# A minibinder against a TetR family regulator

The target is a TetR family transcriptional regulator from Bacillaceae, possibly a single domain of the full protein.

Target sequence: MERKDGKYNQILDAAMKVLSEGGFEKTPVSRIVKEAGVAQGTFYLYFSSKSEVVPAIAERIFNEQMAAISESDRNSATFADTLKVMIVETFRITRRYRNVIIFCYSGMAFYQSFDRWEKIYRPYYNWVQERLDAALERGECSPVIDSESQVKMMISTIENTAENYFFSHSDSSDKTVEDLKKNVFAFLNKTI

Starting binder, 63 residues: MSEERRARIRAAAKRRIAEYGVDSDDPVSVAVSVVEAGLEQGFRLTLSQARDIALEVMEELRQ

Folding the sequences together gives this model.
Amino acid sequence: MERKDGKYNQILDAAMKVLSEGGFEKTPVSRIVKEAGVAQGTFYLYFSSKSEVVPAIAERIFNEQMAAISESDRNSATFADTLKVMIVETFRITRRYRNVIIFCYSGMAFYQSFDRWEKIYRPYYNWVQERLDAALERGECSPVIDSESQVKMMISTIENTAENYFFSHSDSSDKTVEDLKKNVFAFLNKTI
Amino acid sequence: MSEERRARIRAAAKRRIAEYGVDSDDPVSVAVSVVEAGLEQGFRLTLSQARDIALEVMEELRQ
Repeated sequence: MERKDGKYNQILDAAMKVLSEGGFEKTPVSRIVKEAGVAQGTFYLYFSSKSEVVPAIAERIFNEQMAAISESDRNSATFADTLKVMIVETFRITRRYRNVIIFCYSGMAFYQSFDRWEKIYRPYYNWVQERLDAALERGECSPVIDSESQVKMMISTIENTAENYFFSHSDSSDKTVEDLKKNVFAFLNKTI
Repeated sequence: MSEERRARIRAAAKRRIAEYGVDSDDPVSVAVSVVEAGLEQGFRLTLSQARDIALEVMEELRQ
């Protein structure tokens, strides 16, 4: 559990913004602290290096994605609607935060904290699983595998499809994005 | 991946590190440059590849 104050949150909010705009390589710590309205020494009280913001930023992006999915799903009538919401919001967040997500991806190569990612994702897995299980009870869905495995495969497929496209296309095409979302939905909807 | 592709990625990563003043002593920072260098060439590195190539780049820069 992080012991945070206003300056910690100011630094993270600023880092999210300026790194998403300019990318990790081109964004010095001085740009982050200027945006945050804090002294450069204050940054180093919380983070020993620019790259040490990786875990905190990754968690912030994940929480934003979860909030967006949860809010949009309030209008869902079926699990297929929930699946559409998951796809739409994951693609939107991945597109918006491409530069930061590449940074988080690169950090995973060295932090060796995959158990940490499981803990971060567990509420999302549970949230989706609850909705899938309710749809099973209503007779809407009949997946051929257990609900937890189904949920993990769906989330993994959505995320990898979005990443494969947006990592390679910093200047992405709206038409291609719409086609990809439709294809992911058509593929996954046949599994539920 | 061919050794030729791998060498081009290392060279491109080094150019990015020099151009942007990337901290070459920070493995995560080097890995970002390596991943971006791969993407420039149309290749998405696995996590294992990103790690191994970043370590190679760091070793080469120390010499």

The site is mostly helical. It includes the target's Phe24 and Glu25, a largely nonpolar stretch from Ile102 to Phe110, and Glu163, Asn164 and Phe167. All structures and outcomes here come from computational prediction, not measurement. Changed residues always belong to the binder.

## Trial 1: Ser24Ala/Glu36Tyr/Leu47Lys

Loop residue Ser24 has no lasting target contact. Glu36, in helix 2, touches the target's Ile102 near the like-charged Glu25, and Leu47, in helix 3, rests on its Tyr105 and Met108. The predicted binding outcome is roughly a wash, so the starting design stays.

Tyr36 and Lys47 keep the nonpolar contacts, and Lys47 adds a backbone hydrogen bond to Tyr105. Lost contacts with the target's Phe24, Glu25 and Glu163 may offset any benefit.

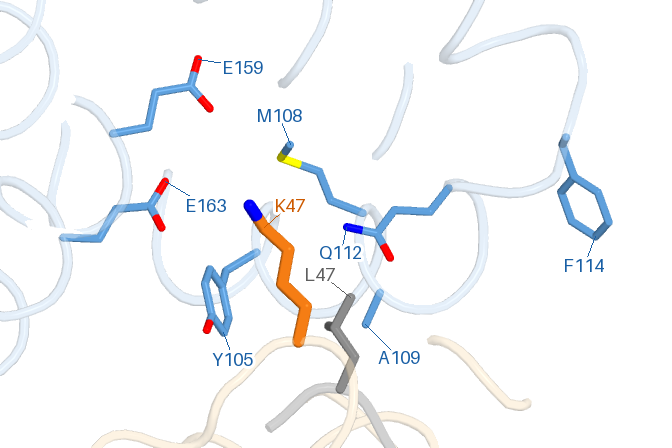
Leu47Lys near the target's Tyr105 and Met108, with the old side chain gray, the new one orange and target residues blue. Throughout, dashed lines are the polar contacts of just the one model drawn; the text goes by what most predictions agree on, which may be fewer bonds.

## Trial 2: Arg16Gln/Val22Ser/Arg51Phe

Arg16, in helix 1, forms a salt bridge with the target's Glu25, which loop residue Val22 also touches. Arg51, in helix 3, lies against the target's Phe110. The bottom line is much poorer predicted binding.

The binder cannot be placed reliably. Losing the salt bridge is a plausible cause, but the changes cannot be separated.

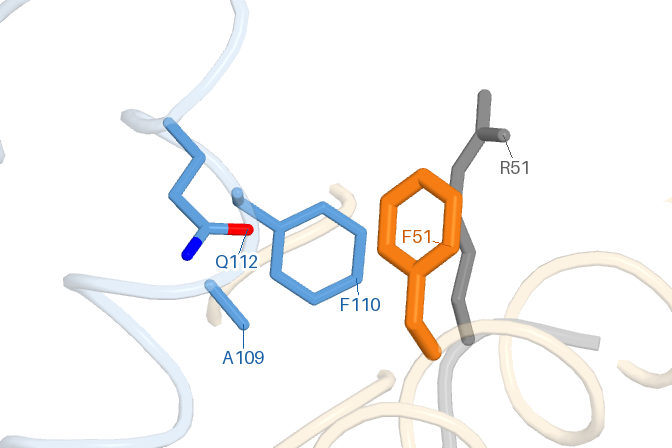
Arg51Phe with the target's Ala109, Phe110 and Gln112.

## Trial 3: Ser29Glu/Glu36Arg/Gly38Ala

In helix 2, Ser29 touches the target's Phe24, Glu36 meets its Ile102, and Gly38 has no steady partner. Against the best design so far, the variant is predicted to bind more weakly.

Glu29 retains Phe24, but Arg36 only grazes the target's Glu25, Ile102 and Phe103. Reversing the charge yields no salt bridge, and looser packing may explain the decline.

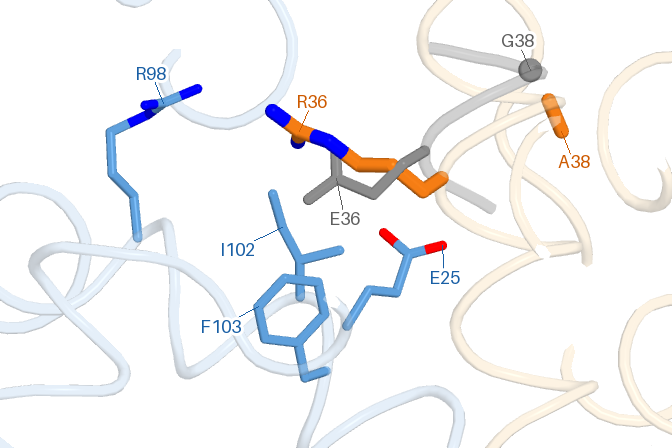
Glu36Arg and Gly38Ala, shown with the target's Glu25, Ile102 and Phe103.

## Trial 4: Val22Arg/Pro27Ala/Arg51Ile

Val22 contacts the target's Glu25, while Pro27, early in helix 2, and Arg51 both meet its Phe110. Following these changes, the modelled complex is far less stable.

No dependable binding geometry emerges. Altering two partners of Phe110 together may be costly, although Arg22 could also be responsible.

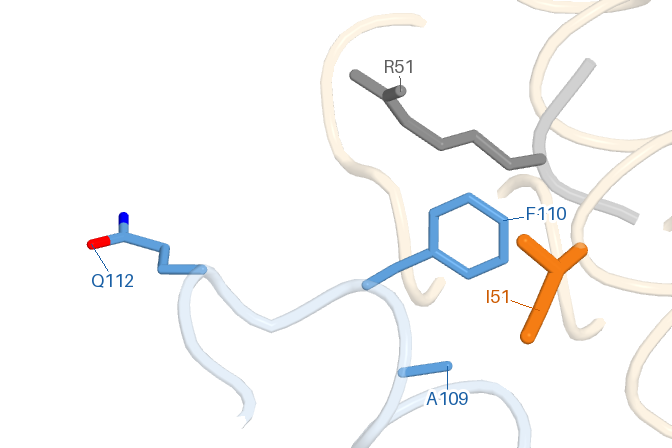
Arg51Ile with the target's Ala109, Phe110 and Gln112.

## Trial 5: Ser29Glu/Phe43Val

Ser29 borders the target's Phe24, and loop residue Phe43 makes no persistent contact. The computed binding outcome is about even, and the starting design is kept.

Glu29 takes over the Phe24 contact and Val43 stays clear of the target, consistent with the lack of effect.

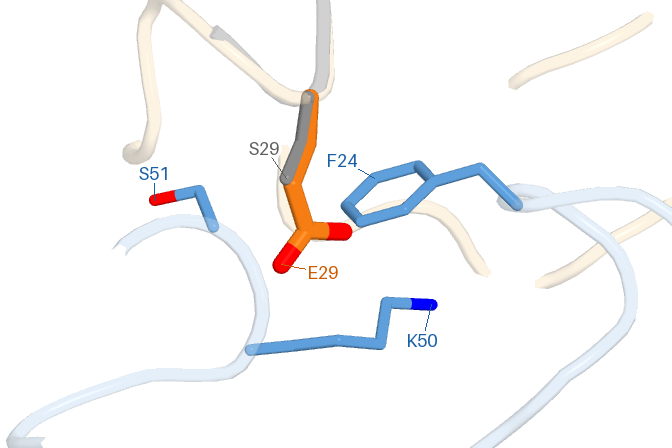
Ser29Glu with the target's Phe24, Lys50 and Ser51.

## Trial 6: Val22Arg/Glu36Met/Ala54Tyr

Val22 and Glu36 touch the target's Glu25 and Ile102, respectively, and Ala54, in helix 3, meets its Phe110. The upshot is much poorer predicted binding.

Tyr54 keeps Phe110, but Arg22 leaves Glu25 and Met36 only brushes Ile102. The binder's Ser33 also loses its hydrogen bond to Glu25. Weakening around that glutamate probably contributes.

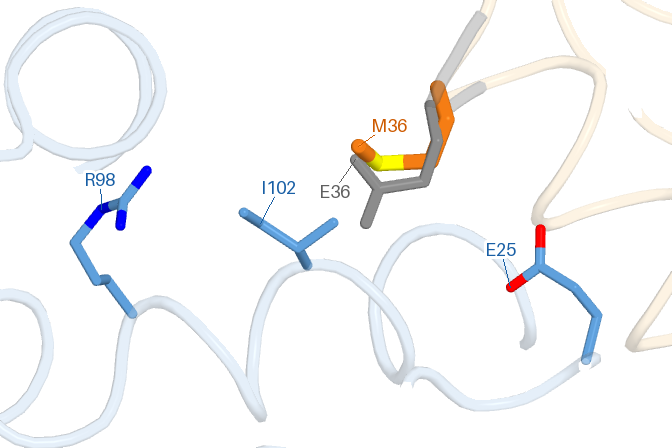
Glu36Met with the target's Glu25, Arg98 and Ile102.

## Trial 7: Lys14Arg/Arg44Phe/Leu47Lys

Lys14, in helix 1, has no steady contact. Loop residue Arg44 touches the target's Phe167, forms a salt bridge with its Glu163 and hydrogen-bonds to its Asn164. Leu47 rests on the target's Tyr105 and Met108. This variant is predicted to bind more tightly and becomes the best design so far.

Phe44 gives up the polar bonds but nestles among the target's Tyr105, Glu163, Asn164 and Phe167, whose rings plausibly suit an aromatic partner. Lys47 again bonds through the backbone to Tyr105. Since Lys47 appeared in a neutral trial and Arg14 contacts nothing, Phe44 is the likeliest contributor, though it is not tested alone.

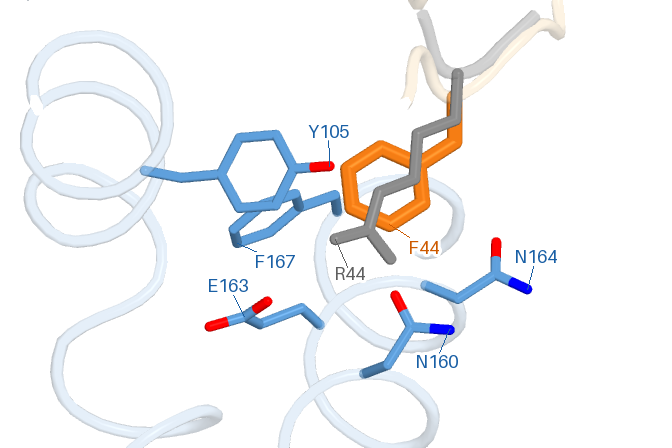
Arg44Phe with the target's Tyr105, Glu163, Asn164 and Phe167.

## Trial 8: Ser29Pro/Glu36Gln/Leu55Ile

Ser29 now only skims the target's Phe24 and Ser51, Glu36 remains near its Glu25, and Leu55, in helix 3, touches its Phe110. With these changes, the complex is predicted to be less stable.

Pro29 meets Phe24, Ile55 keeps Phe110, and Gln36 removes the charge repulsion while making little contact. These contacts do not readily explain the loss.

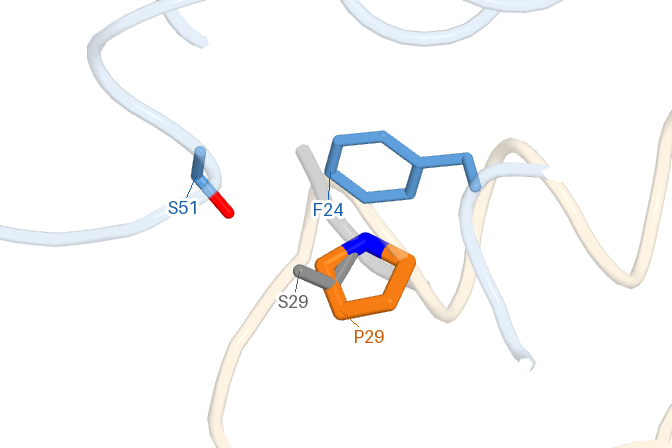
Ser29Pro with the target's Phe24 and Ser51.

## Trial 9: Val35Met/Glu36Tyr/Ala50Ile

Val35, in helix 2, touches the target's Ser106, Glu36 sits near its Glu25, and Ala50, in helix 3, has no regular partner. Relative to the best design so far, the predicted binding outcome is a gain, and all three changes carry forward.

Met35 reaches the target's Tyr105 and Phe167 as well as Ser106, Tyr36 covers its Ile102, and Ile50 meets its Tyr105 and Ala109. Larger side chains appear to fill space around Tyr105, outweighing the loss of Lys47's backbone hydrogen bond. The credit belongs to the set.

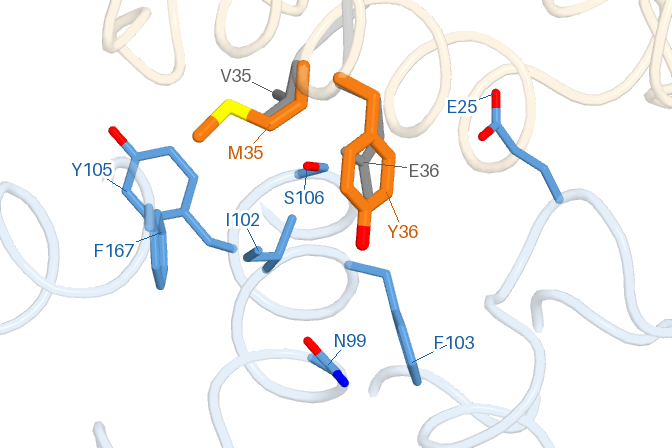
Val35Met and Glu36Tyr with the target's Ile102, Tyr105, Ser106 and Phe167.

## Trial 10: Ser29Glu/Gly38Ala

Ser29 lies at the fringe of the target's Phe24 and Ser51, and Gly38 has no lasting contact. The bottom line is improved predicted binding, making this the best design so far.

Glu29 settles against Phe24, while the binder's Lys47 and Ile50 gain the target's Ala109 and Ser106, respectively. Ala38 touches nothing but may steady helix 2, since alanine favors helices more than glycine does. The same pair accompanied a loss in trial 3, suggesting that Arg36 or the earlier background was at fault.

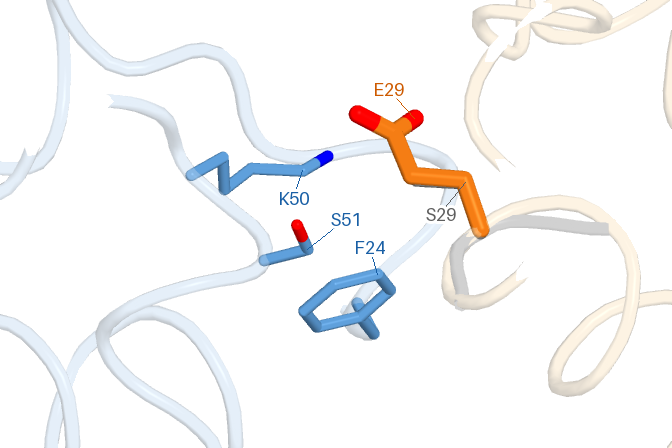
Ser29Glu beside the target's Phe24, Lys50 and Ser51.

## Trial 11: Leu39Val/Lys47Glu/Ala54Gly

Leu39, in helix 2, spans the target's Ile102 and Phe167. Lys47 lies along its Tyr105 and Ala109, and Ala54 meets its Phe110. The variant is expected to bind far more weakly than the best design so far.

Val39 and the binder's Met35 both lose Phe167, and Gly54 loses Phe110. Glu47 gains hydrogen bonds with the target's Tyr105 and Ser113, but these apparently cannot repay the lost nonpolar packing.

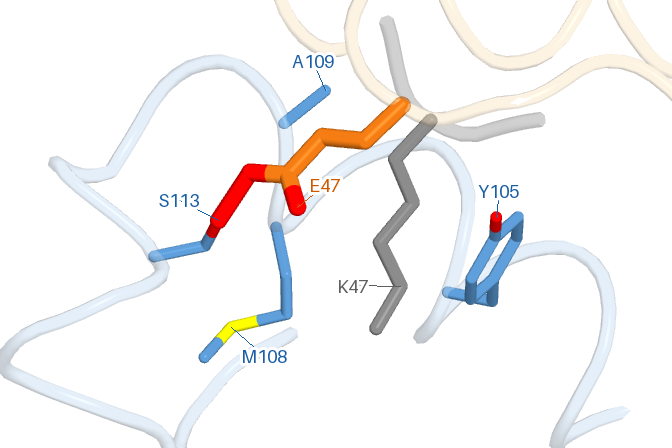
Lys47Glu with the target's Tyr105, Ala109 and Ser113.

## Trial 12: Tyr36Met/Ile50Tyr

Tyr36 covers the target's Ile102, and Ile50 fits against its Tyr105, Ser106 and Ala109. After these changes, the modelled complex is much less stable.

Met36 again makes only glancing contact. Tyr50 loses Ala109, and the backbone hydrogen bond from the binder's Leu45 to Tyr105 disappears. The ring may be too bulky here, although Met36 has now appeared in two large losses.

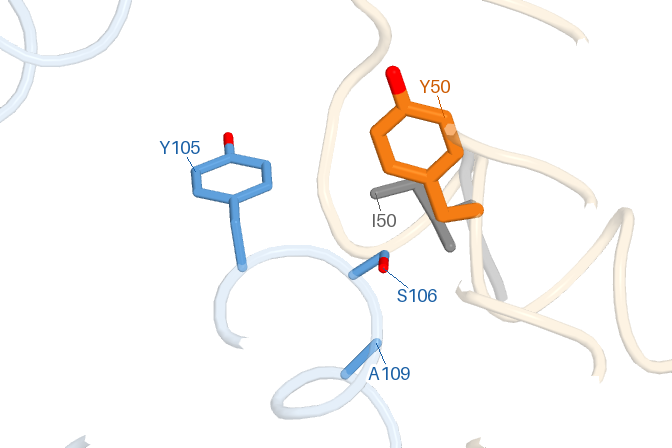
Ile50Tyr with the target's Tyr105, Ser106 and Ala109.

## Trial 13: Asp26Leu/Leu39Trp/Thr46Phe

In the loops, Asp26 hydrogen-bonds to the target's Ser51 and Thr46 grazes its Tyr105. Leu39 touches the target's Ile102 and Phe167. The predicted binding outcome is a large loss.

The binder's position becomes uncertain. Leucine's side chain cannot hydrogen-bond, and the two aromatics may crowd the interface, but the cause is unresolved.

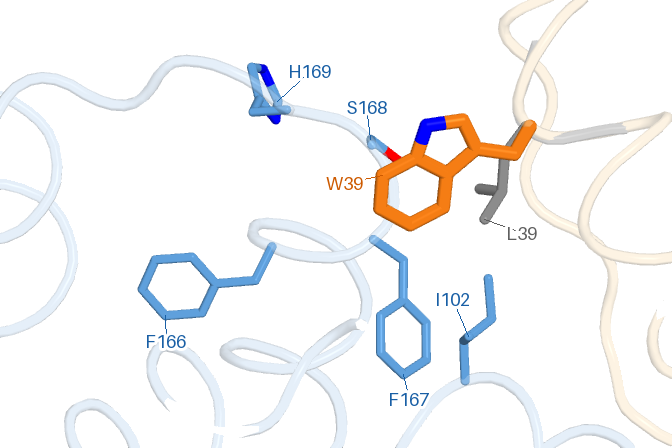
Leu39Trp with the target's Ile102, Phe166 and Phe167.

## Trial 14: Arg16Glu/Val32Met

Arg16 pairs with the target's Glu25, and Val32, in helix 2, contacts its Phe24 and Phe103. The net result is much poorer predicted binding.

Met32 keeps both rings and adds the target's Val54, whereas Glu16 puts a negative charge beside Glu25. Turning attraction into repulsion is the likelier cause, consistent with the loss when Arg16 was replaced in trial 2.

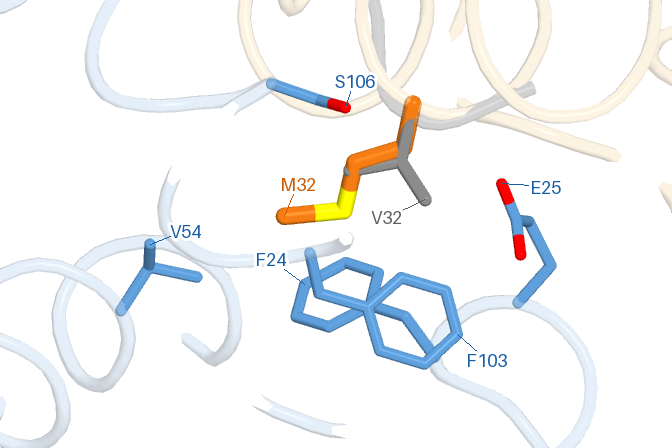
Val32Met with the target's Phe24, Val54 and Phe103.

## Trial 15: Ala31Tyr/Ser33Thr/Tyr36Phe

Along helix 2, Ala31 meets the target's Phe110, Ser33 hydrogen-bonds to its Glu25, and Tyr36 covers its Ile102. This variant is predicted to bind far more weakly than the best design so far.

It has no trustworthy placement on the target. Tyr31 adds by far the most bulk and may not fit, though the subtler changes cannot be cleared.

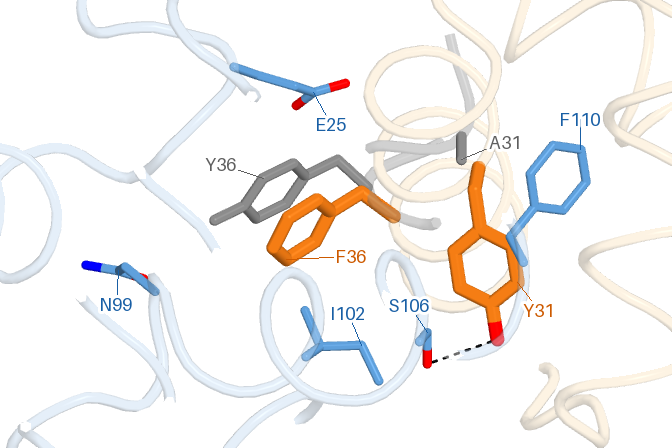
Ala31Tyr and Tyr36Phe with the target's Ile102, Ser106 and Phe110.

## The final design and the target's preferences

The best design overall comes from trial 10 and carries Lys14Arg/Ser29Glu/Val35Met/Glu36Tyr/Gly38Ala/Arg44Phe/Leu47Lys/Ala50Ile. Its interface is modelled with confidence, and its predicted binding is far better than the starting design's.

Final sequence: MSEERRARIRAAARRRIAEYGVDSDDPVEVAVSVMYAALEQGFFLTKSQIRDIALEVMEELRQ

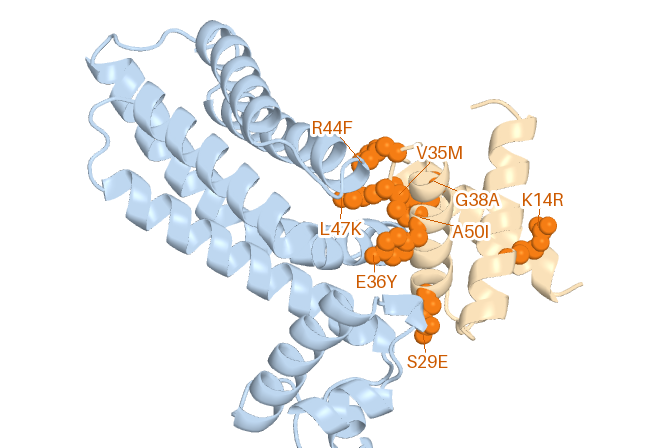
The final complex, with the target pale blue, the binder pale orange and side chains that differ from the start as orange spheres.

The predictions favor close nonpolar packing around the target's Ile102, Tyr105 and Phe167. The binder supplies it with aromatics at positions 36 and 44, a flexible methionine at 35, and branched aliphatic side chains at 39 and 50. The target's Phe110 is best left with Pro27, Ala31, Arg51, Ala54 and Leu55, and its Phe24 with Glu29 and Val32. The favored polar anchors are the binder's Arg16 and Ser33 at Glu25, Asp26 at Ser51, and the Leu45 backbone at Tyr105.

Because changes came in groups, the cautions are inferences. The predictions argue against removing the positive charge at 16, making 22 polar, placing methionine, arginine or glutamine at 36, shrinking 39 or 54, and adding large rings at 31, 39, 50 or 54.